# Changing a nanobody against a Bacteroidota zinc ribbon protein

The target, a zinc ribbon domain-containing protein from Bacteroidota: MDKDRIKYILKYYSYLMTEKESAAWRHWKSIYKIKGSQSSLNQKNSKIKILLKKGWVTENVEILNLLDNGIDEFEKKTAIRIDKENKINYNYCPKCGKLTRTPKAKQCRYCRYEWH

The starting nanobody: QVQLQESGGGLVQAGGSLKLSCTASGLISSLQVMGWFRQIARKKREFVASIIPSSGSTNYLDSVKGRFIISRDDAKNTLYLQMNSLKPEDTAVYYCAAAVFLLFLRNPKFYDYWGQGTQVTVSS

In silico complex, binder last:
């Protein structure tokens, strides 16, 4: 599965994630944001404890193991499962054949062709 | 800064047991996960076990599950690996490791701090 379809599915069909997939993705995004901040390690640790109580991050090993091969592989596996188990409406431009930005787009951002 | 030092390696016969220790010092309150990895010569480091200090949750390589037990003594800042029913294929250098962020539990590249390693040799 190409990266454009992975991004498309994760942006518009993420509601089809399992509870564990959703928790793993939310955990990764939350920790990655804290890791990249300008805060001290003590401040980062304090924020992580708050997010743990609120359910934004997890210590559940079964959920964390979904991330074992990295975020790119997790997102790819999740998108493949969603595509396999659901009928996904890939909105391709009828002129150039490239995947549009949204399921409801009526204009191609690449060739500017419009359809109604 | 965190410093990790392993001890307790050695030679043991198949079916035997060993207990490894890892003493942590420095900014240990910043650590979100600690674990054990092992390396056979010229191979990549392999995940063995991890523990999350705050919850006590553990994770194991499938081939060691039920034989190895990871644990911690908070008062001594010491991580343990009890290795039971040892097999020749368990022969490796065992490394203690720790990470600041809880992301990729089994990936050695994600671990920030490493000990020097201790040799475990299991004879048939």
């Amino acid at each position: 599965m190409d990266k454009d379809r992975i991004k498309y599915i994760l942006k518009y069909y993420s509601y089809l994630m399992t509870e564990k997939e959703s928790a793993a993705w939310r955990h990764w995004k939350s920790i990655y944001k804290i890791k990249g901040s300008q805060s001290s390690l003590n401040q980062k640790n304090s924020k992580i404890k708050i997010l743990l109580k609120k359910g934004w991050v997890t210590e559940n090993v079964e959920i964390l193991n979904l991330l074992d091969n990295g975020i790119d592989e997790f997102e790819k596996k999740t998108a493949i499962r969603i595509d396999k188990e659901n009928k996904i409406n890939y909105n391709y431009c009828p002129k150039c054949g490239k995947l549009t930005r949204t399921p409801k787009a009526k204009q191609c951002r690449y060739c500017r062709y419009e359809w109604h | 800064q965190v410093q990790l030092q392993e001890s307790g390696g050695g030679l043991v016969q198949a079916g035997g047991s060993l207990k490894l220790s890892c003493t942590a010092s420095g900014l240990i309150s910043s650590l979100q996960v600690m674990g054990w990895f092992r390396q056979i010569a010229r191979k990549k480091r392999e995940f063995v076990a991890s523990i999350i200090p705050s919850s006590g949750s553990t994770n194991y390589l499938d081939s060691v599950k039920g034989r190895f037990i990871i644990s911690r003594d908070d008062a001594k800042n010491t991580l343990y690996l009890q290795m039971n029913s040892l097999k020749p294929e368990d022969t490796a250098v065992y490394y203690c490791a720790a990470a600041v962020f809880l992301l990729f539990l089994r990936n050695p590249k994600f671990y920030d701090y490493w000990g020097q390693g201790t040799q475990v040799t299991v004879s048939s």

The site is largely helical. It offers hydrophobic side chains such as Trp28, Ile31, Leu41, Ile48 and Leu64, the polar Asn45, and the positive Lys35 and Lys44, while its loops carry the negative Glu59 and Asp68. The nanobody reaches it with all three binding loops, CDR1, CDR2 and CDR3.

Every structure and binding outcome here is computed, not measured. Numbering runs sequentially along each chain, not by an antibody scheme. Changes are always in the nanobody, and each round builds on the running best, initially the starting design.

Round 1. In CDR2, Asn59 rests against the target's Val61 and hydrogen-bonds to its Asn65. True or false: changing asparagine 59 to phenylalanine boosts affinity? Prediction: false; affinity stays about level, and the starting design stands. The ring keeps the Val61 contact but loses the hydrogen bond, which suggests that bond is dispensable.

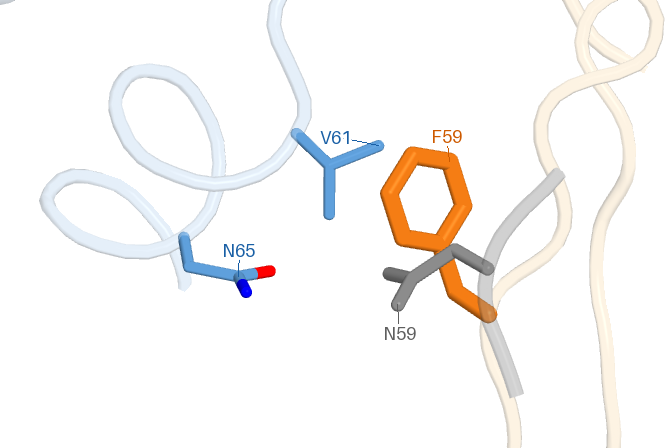
Asparagine 59 to phenylalanine beside target Val61 and Asn65, with the old side chain gray, the new one orange and target residues blue. These views use one predicted model apiece and draw its polar contacts as dashes; the text goes by what most predictions agree on, which may be fewer bonds.

Round 2. CDR3's Leu103 lies against the target's Trp28 and Ile31. Is binding lost on changing leucine 103 to glycine? Prediction: yes, binding declines, so leucine stays. Glycine only grazes target Ile31 and Ile48, the nanobody shifts, and CDR2 loses some packing. The side chain probably helps seat the loop on this hydrophobic patch.

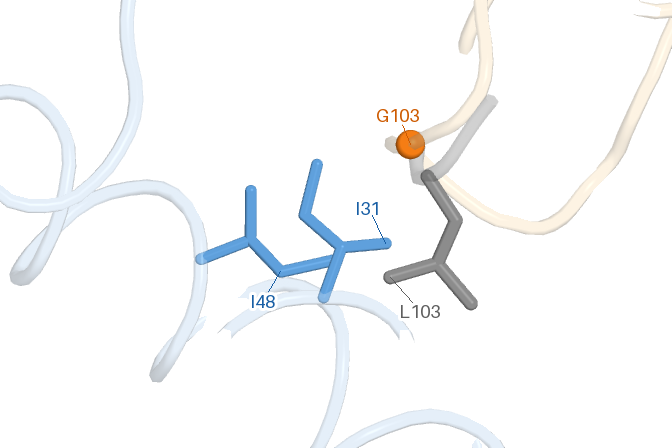
Leucine 103 to glycine near target Ile31 and Ile48, with the old binder overlaid on the new pose.

Round 3. Serine 30 to leucine, in CDR1, comes with leucine 103 to valine. Ser30 only brushes the target's Leu41 and Asn45, while Leu103 meets its Trp28 and Ile31. Is this variant a stronger or weaker binder than the running best? Prediction: neither, about on par, and it is not kept. Leu30 settles against target Leu41, Asn42 and Asn45, while Val103 holds Ile31 but misses Trp28. A gain may offset a loss, or both changes may matter little.

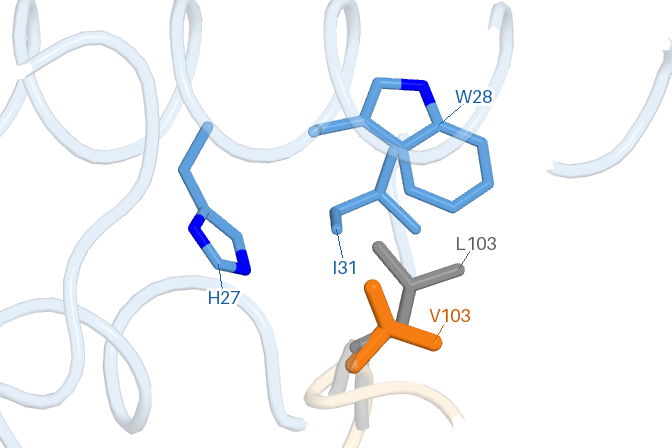
Leucine 103 to valine, with target His27, Trp28 and Ile31.

Round 4. In CDR3, Phe101 nestles among the target's Ile31, Lys35, Lys44 and Ile48, and Arg106 forms a salt bridge with its Asp68. Is phenylalanine 101 to methionine, plus arginine 106 to glycine, deleterious to binding? Prediction: yes, deleterious, and both are dropped. The variant has no reliable modelled placement, so its contacts are unknown. Losing the ring, the charge or both could be responsible.

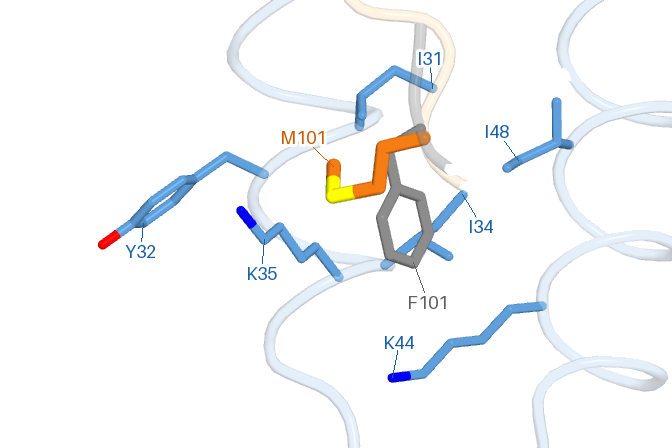
Phenylalanine 101 to methionine, overlaid on the earlier design's pose near target Ile31, Lys35, Lys44 and Ile48.

Round 5. CDR3's Phe104 touches the target's Trp28, Leu67 and Gly70. Is phenylalanine 104 to arginine a gain-of-affinity change? Prediction: yes, affinity improves greatly, making this the running best. Arginine hydrogen-bonds to the backbone of target Asp68 and lies along Asn69 and Gly70, while the nanobody's Val100 picks up target Leu41. A long, positive hydrogen-bond donor likely suits this polar, acidic loop better than a ring does.

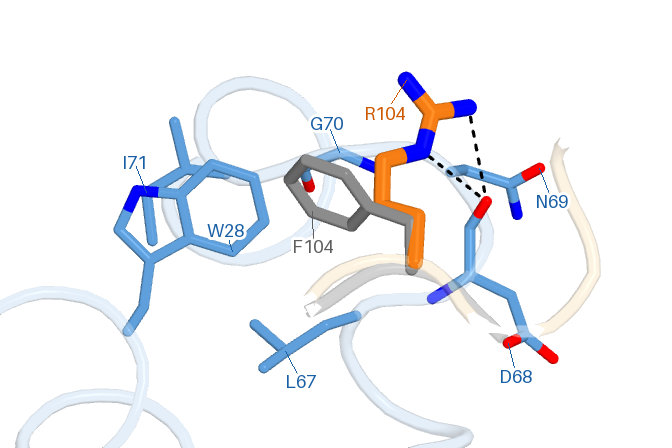
Phenylalanine 104 to arginine, with target Trp28 and the stretch from Leu67 to Ile71.

Round 6. CDR2's Ser54 hydrogen-bonds to the target's Glu59, and Phe101 sits among its Ile31, Lys35, Lys44 and Ile48. True or false: serine 54 to arginine, with phenylalanine 101 to tyrosine, boosts affinity? Prediction: true, affinity goes up, and both join the running best. Arg54 forms a salt bridge with target Glu59 and leans on Leu52, while Tyr101 retains most of the old ring's contacts. The charge pair is a plausible cause, but neither change is tested alone.

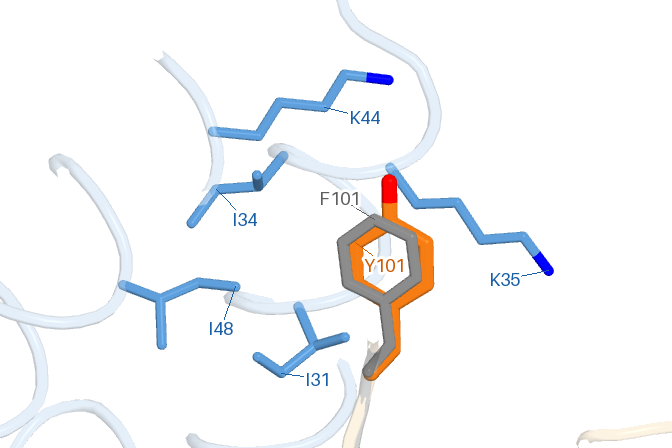
Phenylalanine 101 to tyrosine among target Ile31, Ile34, Lys35, Lys44 and Ile48.

Round 7. CDR1's Gln32 hydrogen-bonds to the target's Asn45. Is binding lost on changing glutamine 32 to arginine? Prediction: no, it is roughly preserved, and glutamine stays. Arginine bonds to both the side chain and backbone of target Asn45 and touches Ile48, but the nanobody's Arg54 loses target Leu52. Either long polar side chain seems to serve.

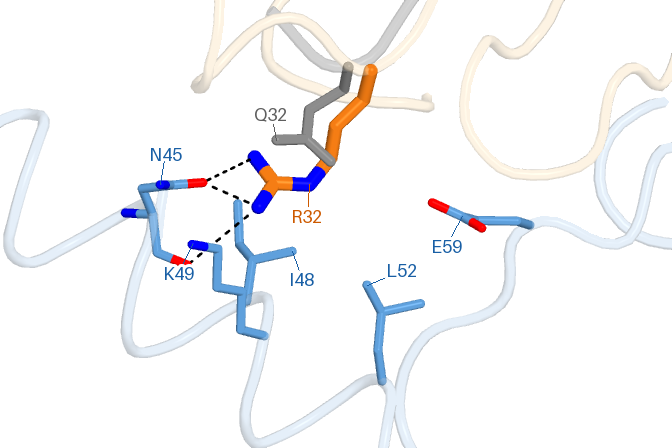
Glutamine 32 to arginine near target Asn45, Ile48, Lys49, Leu52 and Glu59.

Round 8. Leu103 now touches the target's Trp28, Ile31 and Tyr32, while Arg104 meets its Trp28, Asn69, Gly70 and Asp68 backbone. Do leucine 103 to proline and arginine 104 to phenylalanine make a stronger or weaker binder? Prediction: much weaker, so neither is kept. No trustworthy arrangement of the complex emerges. Undoing round 5 probably costs a good deal, and proline may also distort CDR3.

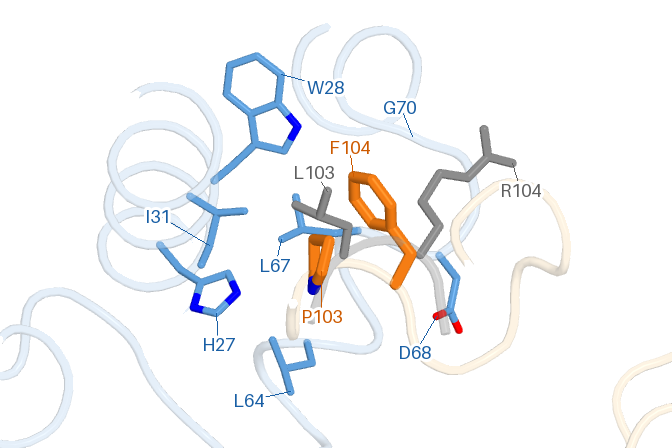
Leucine 103 to proline and arginine 104 to phenylalanine, with target residues including Trp28, Ile31, Leu67 and Asp68.

Round 9. Tyr101 rests on the target's Ile31, Lys35 and Ile48, and Arg104 grips the loop at its Asp68. Is tyrosine 101 to arginine, with arginine 104 to phenylalanine, deleterious? Prediction: yes, severely, and the running best stands. Arg101 brings a positive charge close to target Lys35, while Phe104 touches Leu67 and Gly70 without the backbone bond. Repulsion may compound the loss of Arg104.

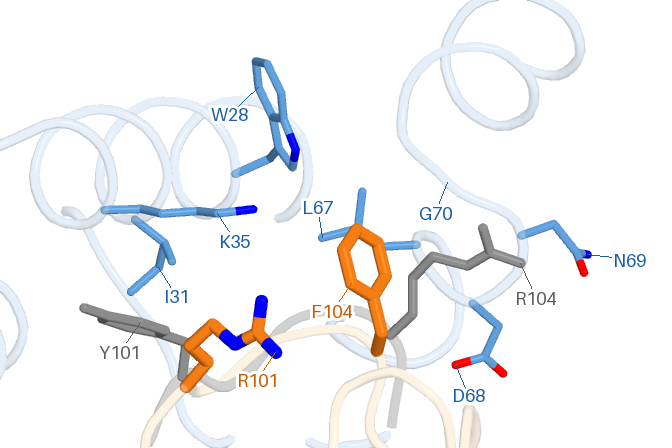
Tyrosine 101 to arginine and arginine 104 to phenylalanine, with target residues including Ile31, Lys35, Asp68 and Gly70.

Round 10. CDR2's Ser57 skims the target's Glu59 and Val61, and CDR3's Val100 touches its Leu41. Do serine 57 to glycine and valine 100 to leucine bring a gain in affinity? Prediction: yes, affinity improves, and both are carried forward. Gly57 hardly meets the target, Leu100 still contacts Leu41, and the nanobody's Gln32 gains target Ile48. Leucine may fit more snugly, or glycine may relax CDR2; the contacts do not settle it.

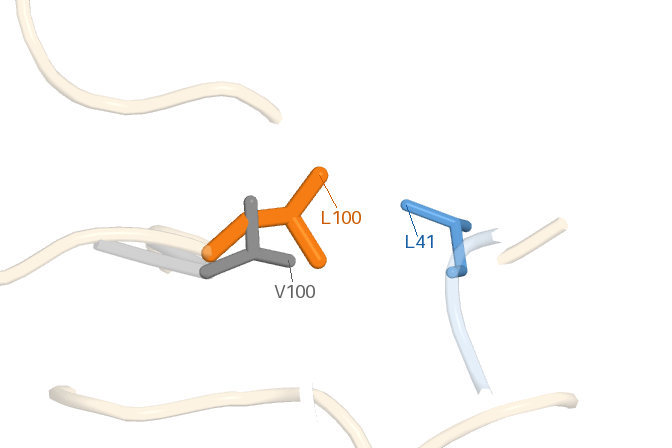
Valine 100 to leucine beside target Leu41.

Round 11. Gln32 bonds to the target's Asn45 and touches its Ile48, while Arg104 spans its Trp28 and Asp68 loop. True or false: glutamine 32 to asparagine, with arginine 104 to tyrosine, boosts affinity? Prediction: false; affinity goes down, and both are discarded. Asn32 scarcely reaches its partners. Tyr104 hydrogen-bonds to target Trp28 and the Ile71 backbone, but not to Asp68. Shorter reach at 32 or lost charge at 104 could explain the drop.

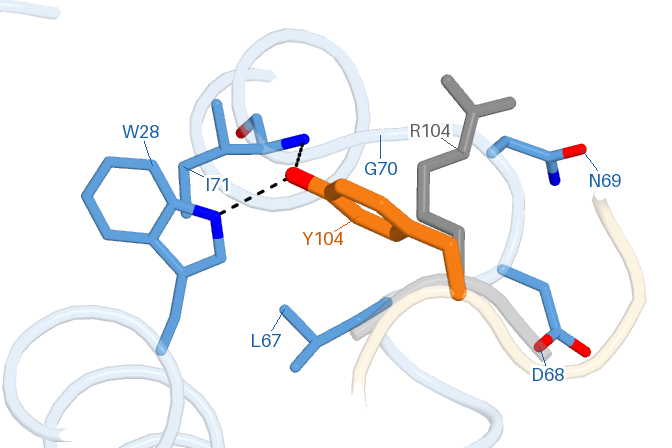
Arginine 104 to tyrosine, with target Trp28 and Leu67 through Ile71.

Round 12. Gln32 holds the target's Asn45 and Ile48, and Arg54 pairs with its Glu59 while touching Leu52. Is binding lost with glutamine 32 to methionine and arginine 54 to asparagine? Prediction: yes, binding declines sharply, and neither is kept. Met32 finds no lasting contact. Asn54 hydrogen-bonds to target Glu59 but gives up the salt bridge and Leu52, and CDR3 sheds some packing. Weakening two polar anchors at once is the likely trouble.

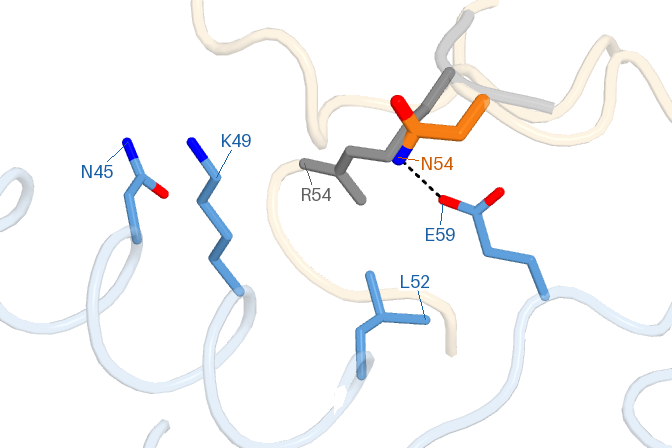
Arginine 54 to asparagine near target Asn45, Lys49, Leu52 and Glu59.

Round 13. CDR3's Leu102 lies against the target's Glu59 and Leu64, and its backbone hydrogen-bonds to target His27. Does leucine 102 to valine give a stronger or weaker binder? Prediction: weaker, so leucine remains. Valine keeps target His27 and Leu64 but misses Glu59, and CDR1 loses its bonds to target Asn45. Leucine's extra length may position the nanobody so that both loops engage.

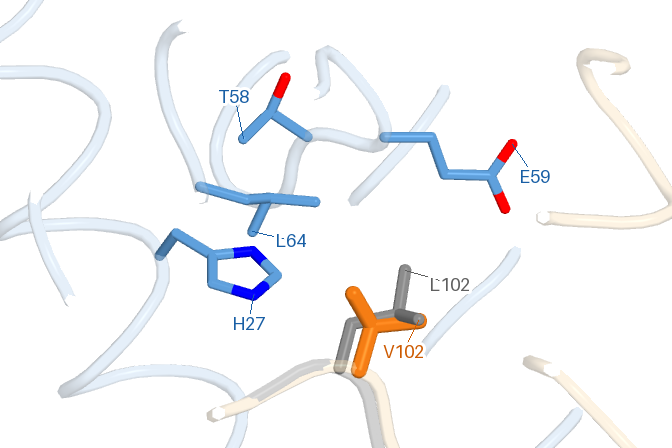
Leucine 102 to valine among target His27, Thr58, Glu59 and Leu64.

Round 14. CDR2's Ser55 now only grazes the target's Glu59, while Arg106 forms a salt bridge with its Asp68. Is serine 55 to leucine, with arginine 106 to asparagine, deleterious? Prediction: yes, deleterious, and both are dropped. Leu55 stays peripheral, and Asn106 touches target Asp68 without pairing charges. The missing salt bridge is the likelier culprit, though it is not isolated.

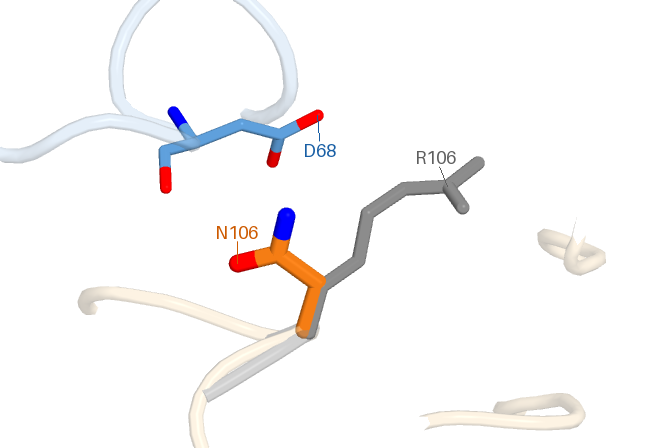
Arginine 106 to asparagine beside target Asp68.

Round 15. Tyr101 rests on the target's Ile31 and Lys35 and now hydrogen-bonds to its Lys44; Arg106 pairs with its Asp68. Do tyrosine 101 to aspartate and arginine 106 to methionine bring a gain in affinity? Prediction: no, they reduce it greatly, and the running best holds. Asp101 gains a salt bridge to target Lys35, but Met106 loses the one to Asp68, and the nanobody's Leu102 and Leu105 slip off target Leu64. The new charge pair apparently cannot make up for the ring and arginine together.

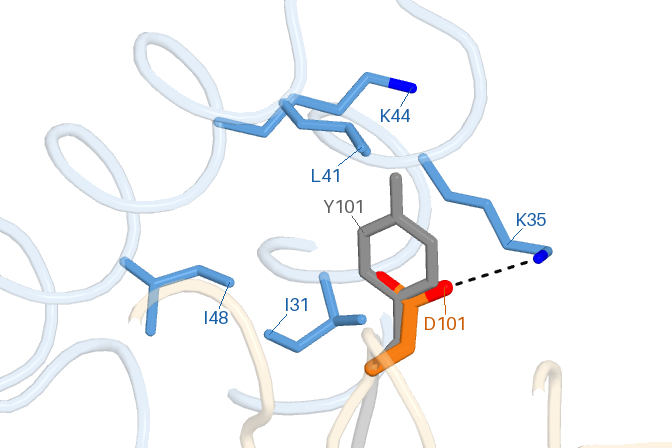
Tyrosine 101 to aspartate among target Ile31, Lys35, Leu41, Lys44 and Ile48.

Round 16. CDR1's Ser29 bonds through its backbone to the target's Asn45, and Asn59 bonds to target Asn65. True or false: serine 29 to asparagine, with asparagine 59 to leucine, boosts affinity? Prediction: false; affinity stays about level, and neither is adopted. Asn29 keeps the backbone bond, while Leu59 trades target Asn65 for Val61. As in round 1, position 59 looks tolerant.

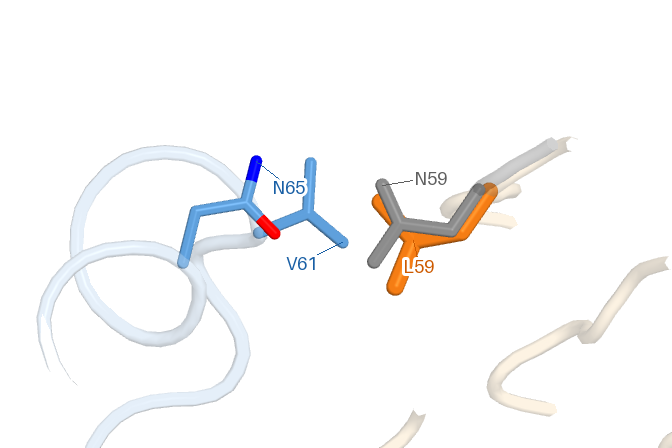
Asparagine 59 to leucine beside target Val61 and Asn65.

The best design overall comes from round 10: QVQLQESGGGLVQAGGSLKLSCTASGLISSLQVMGWFRQIARKKREFVASIIPRSGGTNYLDSVKGRFIISRDDAKNTLYLQMNSLKPEDTAVYYCAAALYLLRLRNPKFYDYWGQGTQVTVSS

It carries Arg54, Gly57, Leu100, Tyr101 and Arg104, has a confidently modelled interface, and is predicted to bind far better than the start.

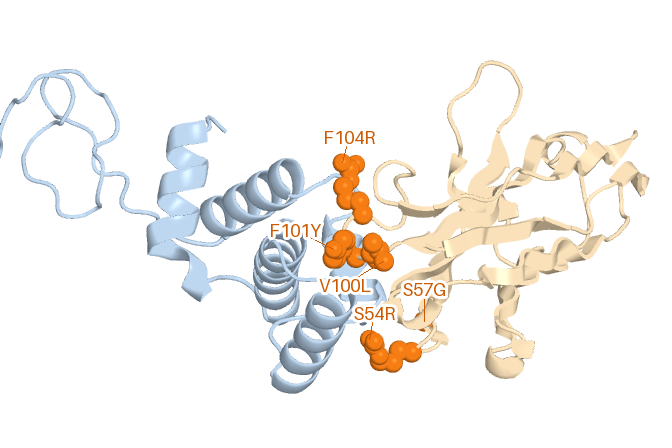
The final complex, with the target pale blue, the nanobody pale orange and side chains that differ from the start as orange spheres.

What does this target want? The predictions favor a hydrophobic CDR3 core flanked by arginines. That means leucines at 102 and 103, against target Leu64 and the Trp28 and Ile31 patch, and an aromatic ring at 101 beside target Ile31 and Lys35. Arg104, at the target's Asp68 loop, has the clearest support. Arg54 and Arg106 pair with target Glu59 and Asp68, though their evidence comes from paired changes, as does that for Gly57, Leu100 and the ring at 101. Position 32 seems to need a long polar side chain to reach target Asn45, while 59 is forgiving.

The predictions argue against shortening Leu102, stripping the side chain from 103, or returning a ring to 104. More tentatively, they disfavor either charge at 101 and neutral replacements for the arginines facing the target's acids.